The target was a bacterial isochorismatase-like domain-containing protein.

Target sequence: MNFGVDKVRAAVVAIDLHRGHLDMEVATMPAAPDVAARVVATNRRLFDWCRSQAIPVVHLVTHYRDVEEIRVNAFWRTRAEDPNNPRKNVLKHNLTGMPGCTIMPGLHDAARDWVVDTKKRYNCFTATDLDFLLRSHGINTLIVTGVNTNSCVLSTVTAACSLDYAVLVPSDCVDTMDAPALHDAALLCIRTAFGFVMTSDEVMALAELTT

Starting minibinder sequence: RKLPTNLTKDELRAAIAAASAAVEREVDADLVVIFKIEDDGDVEMYVAAAADDVGMTDDELRDRIFEILEERYG

Modelled complex:
């Protein structure tokens, strides 16, 4: 499977695998704990394999300098003011100096991985240098992982497709703090129009990625 | 689960890491351990192996970590 490119030059785009979602002692916007354990485990396994194949790992970390970077979003203000909303803590999420901004233990190789920590919104390309970073290193194919399947992952996949990247989504390396049906619906949207959905085992079996 | 110990939270975090490493050696696989230490000292723990088929379920891996903690600090 050639994904529509002559020679696959892949990178992992690992979205928001940080303590703000995945560390139950710290998270302002937590996934369910069993989801967190599984998604960290599958991503660790995939990242180790990718690095062994000289496939770079790019970590996307949501980080806000101050609350105004959050509050300027009109919709998010309404959610912060609703005590029954599951995202009611959005104004506290991943502010500078908070432990939620740290990538989960075991996922980051500081010597080999890239970090883009200027992500402010769902789409990892919005107002970041991600596209420049990827293109300047000849990347044409993205292996998109992380959380949440139905928001940051989905919006990044749609943007990547519109920027003419080939997109692979390892279905067991994405998940959501939201309802499981939204995870399934997002994967259906992705495989219908935006990219290739497969398991991490299927990704690691692709001859196009093996060096 | 409530551990029979007078450890501080930081000492307990270190103990969990050491016990997890011991189980990693037993099953020859990396583990992901997500836990929460409650104010009363109770520990909730969730475990997943970062490998195919390690011969134990996630719950069995968690229980094995607790066994080691009790042996060392009980």
């Amino acid at each position: 499977m050639n994904f529509g490119v002559d020679k696959v030059r892949a990178a992992v785009v690992a979205i928001d695998l940080h303590r703000g979602h995945l560390d139950m002692e710290v998270a302002t916007m937590p996934a369910a704990p069993d989801v967190a354990a599984r998604v960290v485990a599958t991503n660790r396994r995939l990242f180790d394999w990718c690095r062994s194949q000289a496939i770079p790992v790019v970590h996307l970390v949501t980080h806000y300098r101050d609350v105004e970077e959050i509050r300027v979003n009109a919709f998010w203000r309404t959610r912060a003011e609703d005590p029954n909303n599951p995202r009611k803590n959005v104004l506290k999420h991943n502010l500078t100096g908070m432990p939620g901004c740290t990538i989960m233990p075991g996922l980051h190789d500081a010597a080999r991985d890239w970090v883009v920590d200027t992500k402010k919104r769902y789409n990892c390309f919005t107002a970041t240098d991600l596209d420049f970073l990827l293109r300047s290193h000849g990347i044409n194919t993205l292996i998109v992982t992380g959380v949440n399947t139905n928001s940051c992952v989905l919006s990044t996949v749609t943007a990547a497709c519109s920027l003419d990247y080939a997109v692979l989504v390892p279905s067991d390396c994405v998940d959501t703090m939201d309802a499981p049906a939204l995870h399934d619906a997002a994967l259906l949207c992705i495989r219908t129009a935006f990219g290739f959905v497969m398991t991490s085992d299927e990704v690691m079996a692709l001859a196009e990625l093996t060096t | 689960r409530k551990l029979p110990t007078n450890l501080t939270k930081d000492e307990l975090r270190a103990a969990i890491a050491a016990a997890s490493a011991a189980v990693e050696r037993e099953v020859d696989a990396d583990l992901v351990v997500i836990f929460k230490i409650e104010d009363d000292g109770d520990v909730e723990m969730y475990v997943a192996a970062a490998a195919d088929d390690v011969g134990m379920t996630d719950d069995e891996l968690r229980d094995r970590i607790f066994e080691i903690l009790e042996e060392r600090y009980g």

Nothing was measured in the lab, and every structure and effect described here was computed.

## Variant 1: positions 18 and 35

Upon p.Ala18Asp + p.Phe35Ile, the complex was predicted to form more readily. Binder position 18, in the first helix, had no steady target contact before or after. On the first strand, Phe35 had rested against target Glu25, whereas the smaller Ile35 only grazed Met24 and Glu25. Binder Lys36 gained contact with target Met24, so removing the ring may have let the strand settle closer. Neither mutation was tested alone, and both entered the parent sequence.

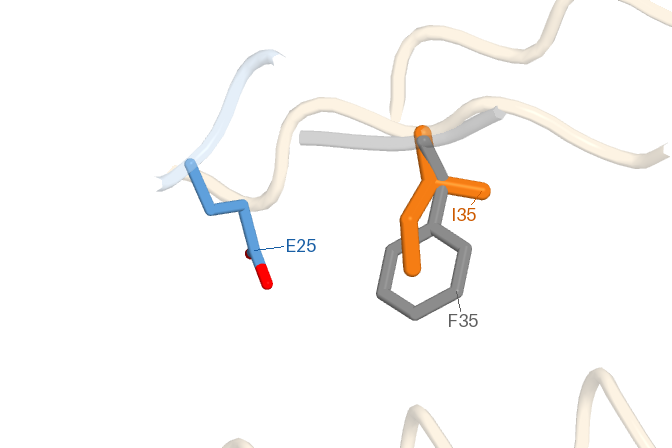
Binder p.Phe35Ile beside target Glu25, with the old side chain gray, the new one orange and target residues blue. Only one of the repeated predictions is pictured each time, with dashes for its possible hydrogen bonds; the text goes by what most predictions agree on, which may be fewer bonds.

## Variant 2: position 30

With p.Asp30His in the binder, predicted binding fell sharply. In the loop before the first strand, Asp30 had formed a salt bridge with target Arg44, despite lying near the like-charged Asp48. Histidine gave up that negative charge, which may have mattered in this parent sequence, but the model could not place the variant reliably enough to tell. Asp30 stayed.

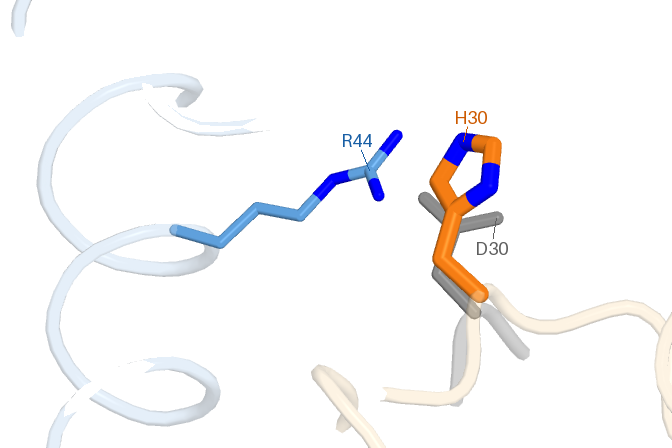
Binder p.Asp30His beside target Arg44.

## Variant 3: positions 37 and 51

Under p.Ile37Asn + p.Ala51Trp, predicted affinity dropped steeply. Binder Ile37, on the first strand, had only brushed target Glu25, and the loop residue Ala51 had only brushed Arg45. No dependable pose emerged. Asparagine suits strands less well than isoleucine, and tryptophan needs far more room than alanine, so either could have been responsible. Neither was kept.

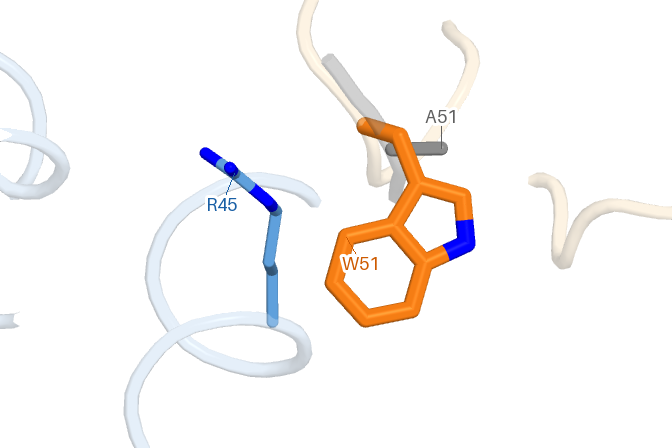
Binder p.Ala51Trp near target Arg45, with the variant laid onto the earlier design's pose.

## Variant 4: position 34

Predicted affinity after p.Ile34Val was greatly reduced. Ile34, on the binder's first strand, had lain against a nonpolar patch of target Met24, Pro33, Ala36 and Ala37. Valine is just one carbon smaller, yet the binder's placement became uncertain. This parent sequence may have needed the extra reach, and it retained Ile34.

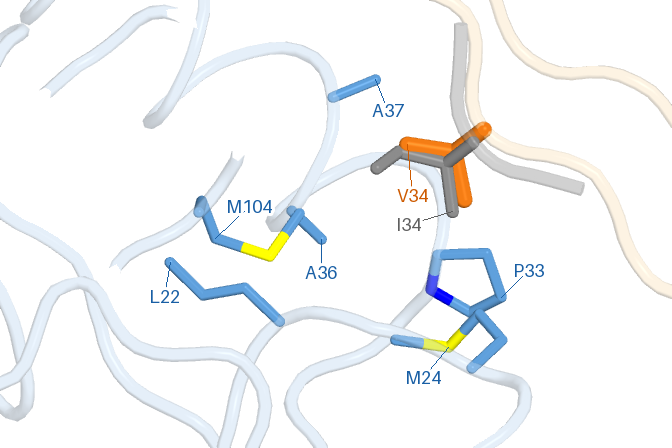
Binder p.Ile34Val among target Leu22, Met24, Pro33, Ala36, Ala37 and Met104.

## Variant 5: position 36

Upon p.Lys36Asn, the modelled complex formed far less readily. Binder Lys36 had leaned on target Met24, a contact suited to the long hydrocarbon stem of lysine. The short, polar asparagine probably could not replace it, although the variant gave no trustworthy pose to inspect. Lys36 remained.

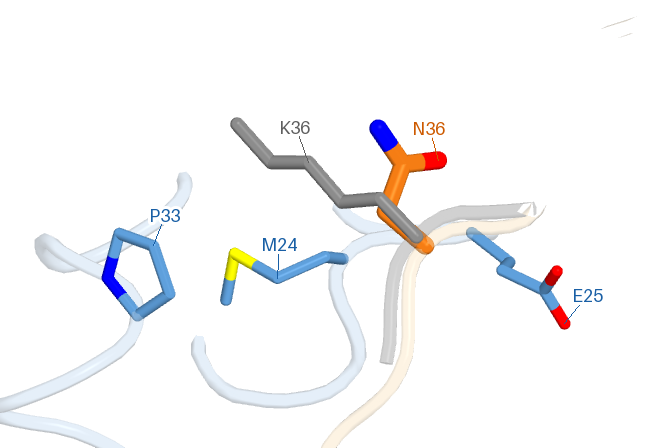
Binder p.Lys36Asn near target Met24, Glu25 and Pro33, with the variant laid onto the earlier design's pose.

## Variant 6: positions 35 and 51

Making p.Ile35Met + p.Ala51Glu lowered predicted binding greatly. Binder Ile35 had been in marginal contact with target Met24 and Glu25, as had Ala51 with Arg45. Glutamate might have paired with that arginine, but the model found no convincing arrangement. The light original contacts did not explain the loss, and both mutations were dropped.

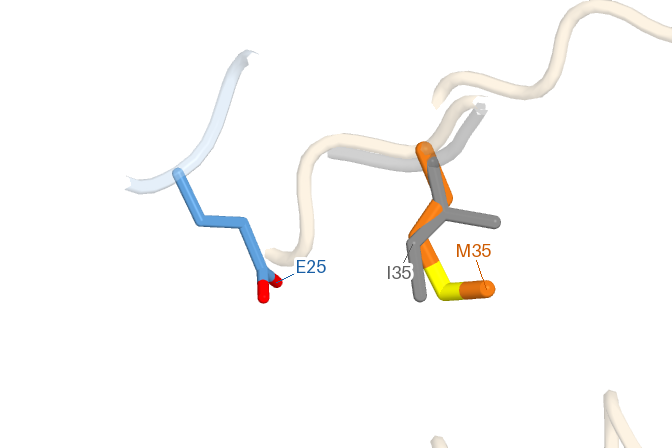
Binder p.Ile35Met beside target Glu25.

## Variant 7: position 32

Under p.Val32Gly, predicted affinity rose greatly. Val32, on the binder's first strand, had pressed against Ala37, Val40 and Ala41 of a target helix, which glycine hardly touched. Around it, binder Glu24 gained a salt bridge to target Arg44, Leu31 gained a backbone hydrogen bond to the same arginine, and Asp30 reached Arg45.

Binder Tyr46 lost contact with target Asp34 and Ala50 with Arg44, while Asp52 was no longer near the like-charged Asp201. Valine had probably acted as a spacer, holding the strand away from the helix. Gly32 joined the parent sequence.

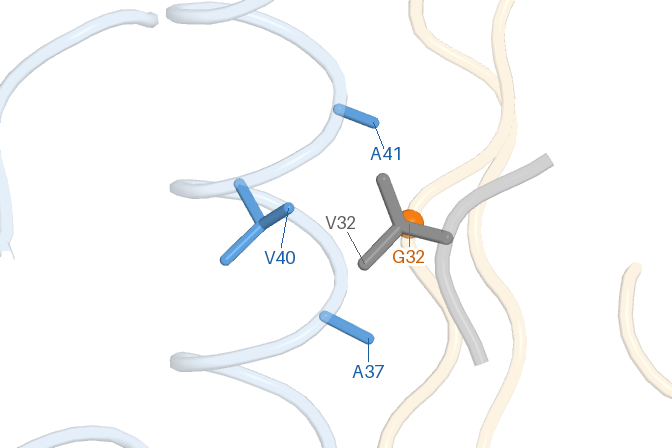
Binder p.Val32Gly facing target Ala37, Val40 and Ala41.

## Variant 8: positions 34 and 37

Computed affinity after p.Ile34Ser + p.Ile37Met was much lower. Binder Ser34 still met target Pro33 and Ala37 but lost Met24 and Ala36. Met37 preserved both the packing and the backbone hydrogen bond that Ile37 now made with target Glu25. A small polar residue on the nonpolar patch was therefore the likelier cause, though it was not isolated. Both isoleucines stayed.

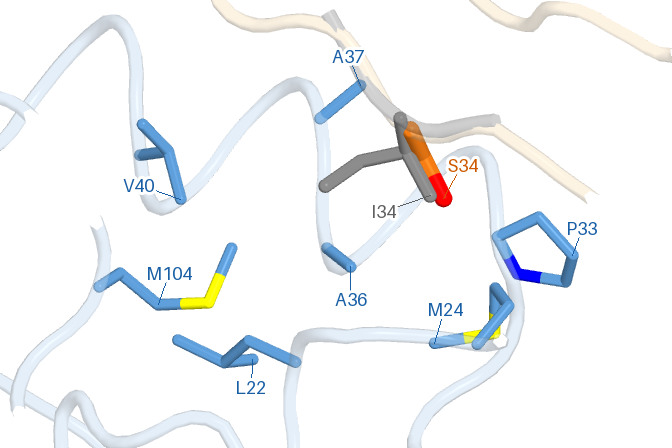
Binder p.Ile34Ser among target Leu22, Met24, Pro33, Ala36, Ala37, Val40 and Met104.

## Variant 9: positions 34 and 46

Upon p.Ile34Gly + p.Tyr46Leu, the complex was predicted to form much less readily, and its geometry was unresolved. Glycine removed the side chain covering target Met24, Pro33, Ala36 and Ala37. On the binder's second strand, leucine replaced a ring that had rested on Pro33. Both changes plausibly stripped cover from the same patch, and neither was adopted.

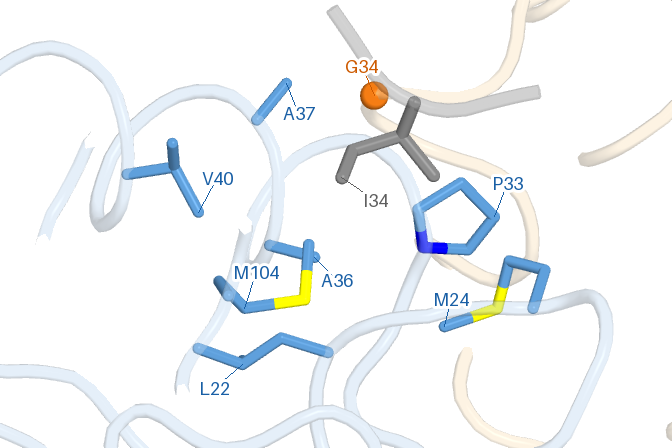
Binder p.Ile34Gly among target Leu22, Met24, Pro33, Ala36, Ala37, Val40 and Met104.

## Variant 10: positions 35 and 46

With p.Ile35Thr + p.Tyr46Met, expected binding went far down, leaving no reliable pose. Threonine added polarity where binder Ile35 had skimmed target Met24 and Glu25, and methionine removed the ring on target Pro33. Aromatic rings pack well against proline, which could explain both losses involving Tyr46, but each came with a second mutation. The parent sequence was unchanged.

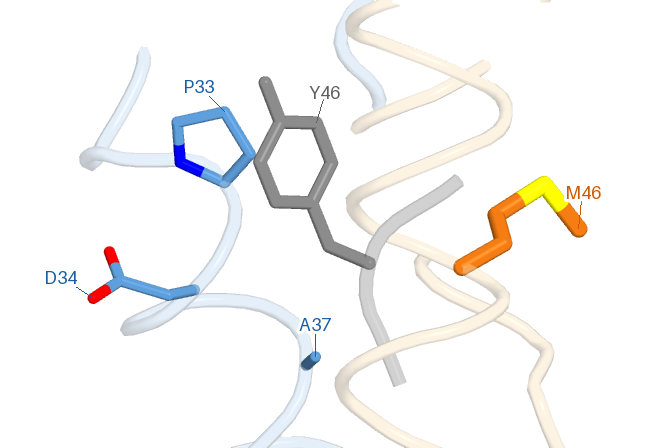
Binder p.Tyr46Met near target Pro33, Asp34 and Ala37, with the variant laid onto the earlier design's pose.

## Variant 11: position 50

Under p.Ala50Lys, modelled affinity went down. In the loop after the binder's second strand, Ala50 had sat against target Ala41 and Arg45. Lysine kept those contacts, added Thr42 and formed salt bridges with Asp172 and Asp201. However, it also put a positive charge beside Arg45, and binder Asp30 lost contact with that arginine. Repulsion or crowding apparently outweighed the new bridges, and Ala50 was retained.

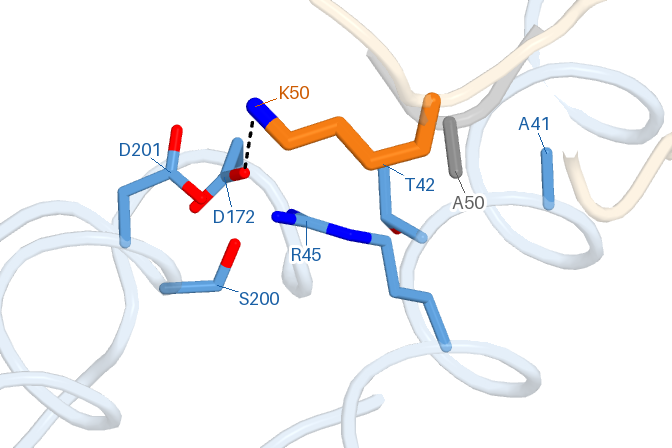
Binder p.Ala50Lys with target Ala41, Thr42, Arg45, Asp172, Ser200 and Asp201.

## Variant 12: positions 30 and 34

Predicted affinity after p.Asp30His + p.Ile34Val was improved. Binder His30 stayed against target Arg44 and Arg45, giving up the Arg44 salt bridge but replacing the like-charge encounter at Asp48 with a hydrogen bond. Val34 kept target Met24, Ala36 and Ala37 and released Pro33. Binder Lys36 gained contact with Glu25 and Tyr46 with Met24 and Asp34, while Ile37 stopped packing against Glu25.

Each mutation had been strongly unfavorable alone while Val32 was present. Gly32 may have reseated the strand to suit them, or they may have depended on each other. Both entered the parent sequence.

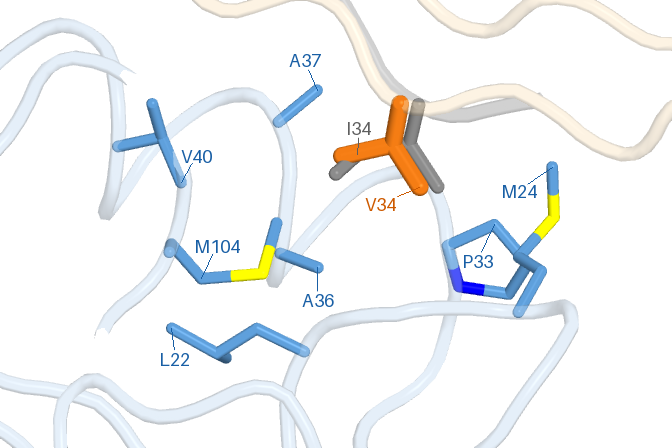
Binder p.Ile34Val among target Leu22, Met24, Pro33, Ala36, Ala37, Val40 and Met104.

## Variant 13: positions 24 and 35

Upon p.Glu24Leu + p.Ile35Val, the modelled complex formed far less readily and had no well-defined pose. Leucine could not make the salt bridge from the binder's first helix to target Arg44, perhaps a costly loss with Asp30 already gone. Valine shortened a residue that only skirted target Asp23, Met24 and Glu25. Their effects could not be separated, and both were discarded.

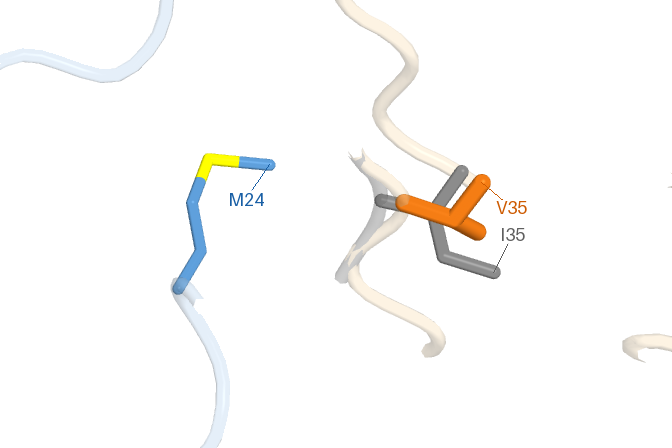
Binder p.Ile35Val near target Met24, with the variant laid onto the earlier design's pose.

## Variant 14: position 47

Introducing p.Val47Met cut predicted binding severely, and the binder could not be placed with confidence. Val47, on the second strand, had made only glancing contact with target Ala37, too little to explain the result. The longer, unbranched methionine may have disturbed the binder's own packing. Val47 stayed.

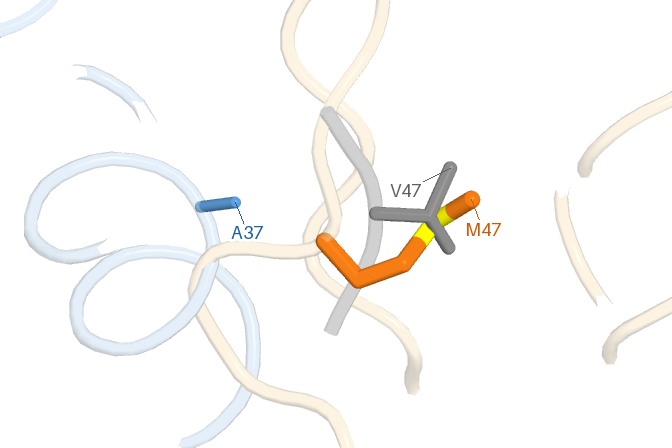
Binder p.Val47Met near target Ala37, with the variant laid onto the earlier design's pose.

## Variant 15: position 30

Under p.His30Asn, computed affinity declined. Like histidine, binder Asn30 lay against target Arg44 and Arg45 and hydrogen-bonded to Asp48. The differences were farther away: binder Lys36 lost target Glu25 and Tyr46 lost Met24 and Asp34, while Ile37 regained packing on Glu25. The smaller residue may have shifted the binder's seating, so the hydrogen bond alone seemed insufficient. His30 was kept.

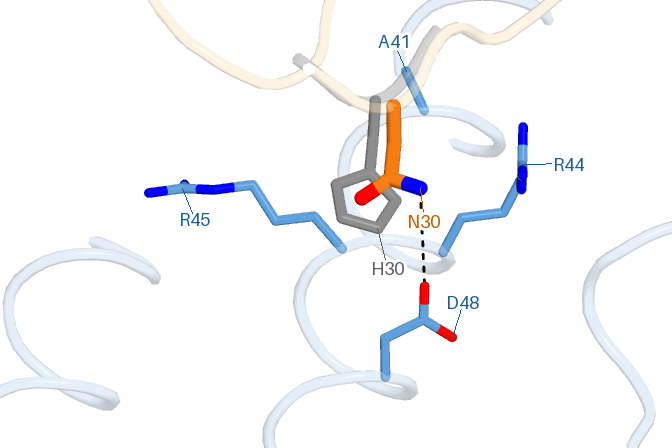
Binder p.His30Asn with target Ala41, Arg44, Arg45 and Asp48.

## Variant 16: position 50

Predicted affinity after p.Ala50Ser was reduced. Binder Ala50 had by now nestled against target Ala41, Thr42 and Arg45. Serine lost Thr42 and gained no hydrogen bond to the target. Together with the lysine result, this suggested a site suited to a small nonpolar residue, and Ala50 remained.

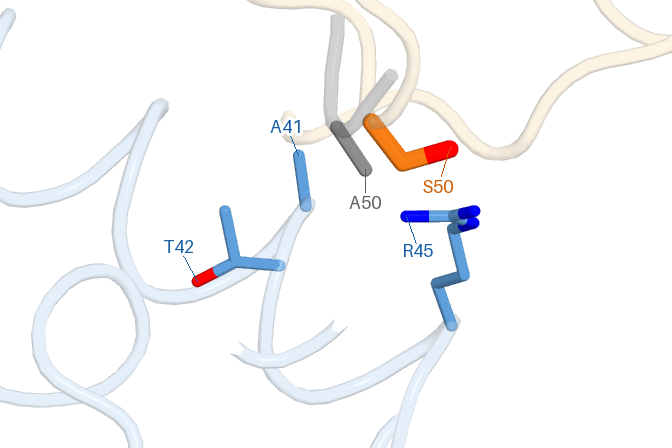
Binder p.Ala50Ser with target Ala41, Thr42 and Arg45.

## The resulting design

Variant 12 was the best overall, carrying p.Ala18Asp + p.Asp30His + p.Val32Gly + p.Ile34Val + p.Phe35Ile. Its interface was modelled with confidence, and its predicted binding was far better than the starting binder's.

Final sequence: RKLPTNLTKDELRAAIADASAAVEREVDAHLGVVIKIEDDGDVEMYVAAAADDVGMTDDELRDRIFEILEERYG

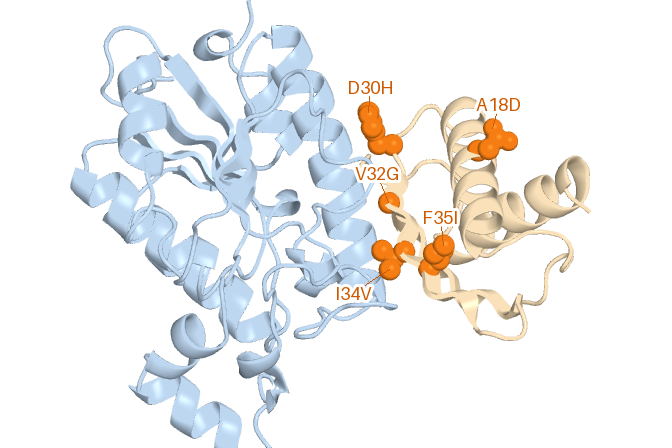
The whole final complex, with the target pale blue, the binder pale orange and the side chains that differ from the start as orange spheres.

## What the target wanted

The predictions favored binder strands lying close against the target helix, with glycine at position 32 opposite Ala37, Val40 and Ala41. Small side chains flanked it: binder Ala48 met target Ala37 and Arg38, and Ala50 met Ala41, Thr42 and Arg45. The target patch around Met24 and Pro33 favored nonpolar cover from a branched residue at binder position 34, the stem of Lys36 and the ring of Tyr46.

Polar contacts held both ends. Target Arg44 took a salt bridge from binder Glu24 and a backbone hydrogen bond from Leu31, while Asp48 paired with His30. Target Glu25 took a salt bridge from binder Arg13 and a backbone hydrogen bond from Ile37.

The predictions disfavored lysine or serine at binder position 50, asparagine at 30 or 36, and methionine at 47. Variants that put serine or glycine at 34, or replaced Glu24, Ile35 or Tyr46, also fared poorly, though always with a second mutation. His30 and Val34 were favored only as a pair alongside Gly32, so those three positions were best treated as a unit.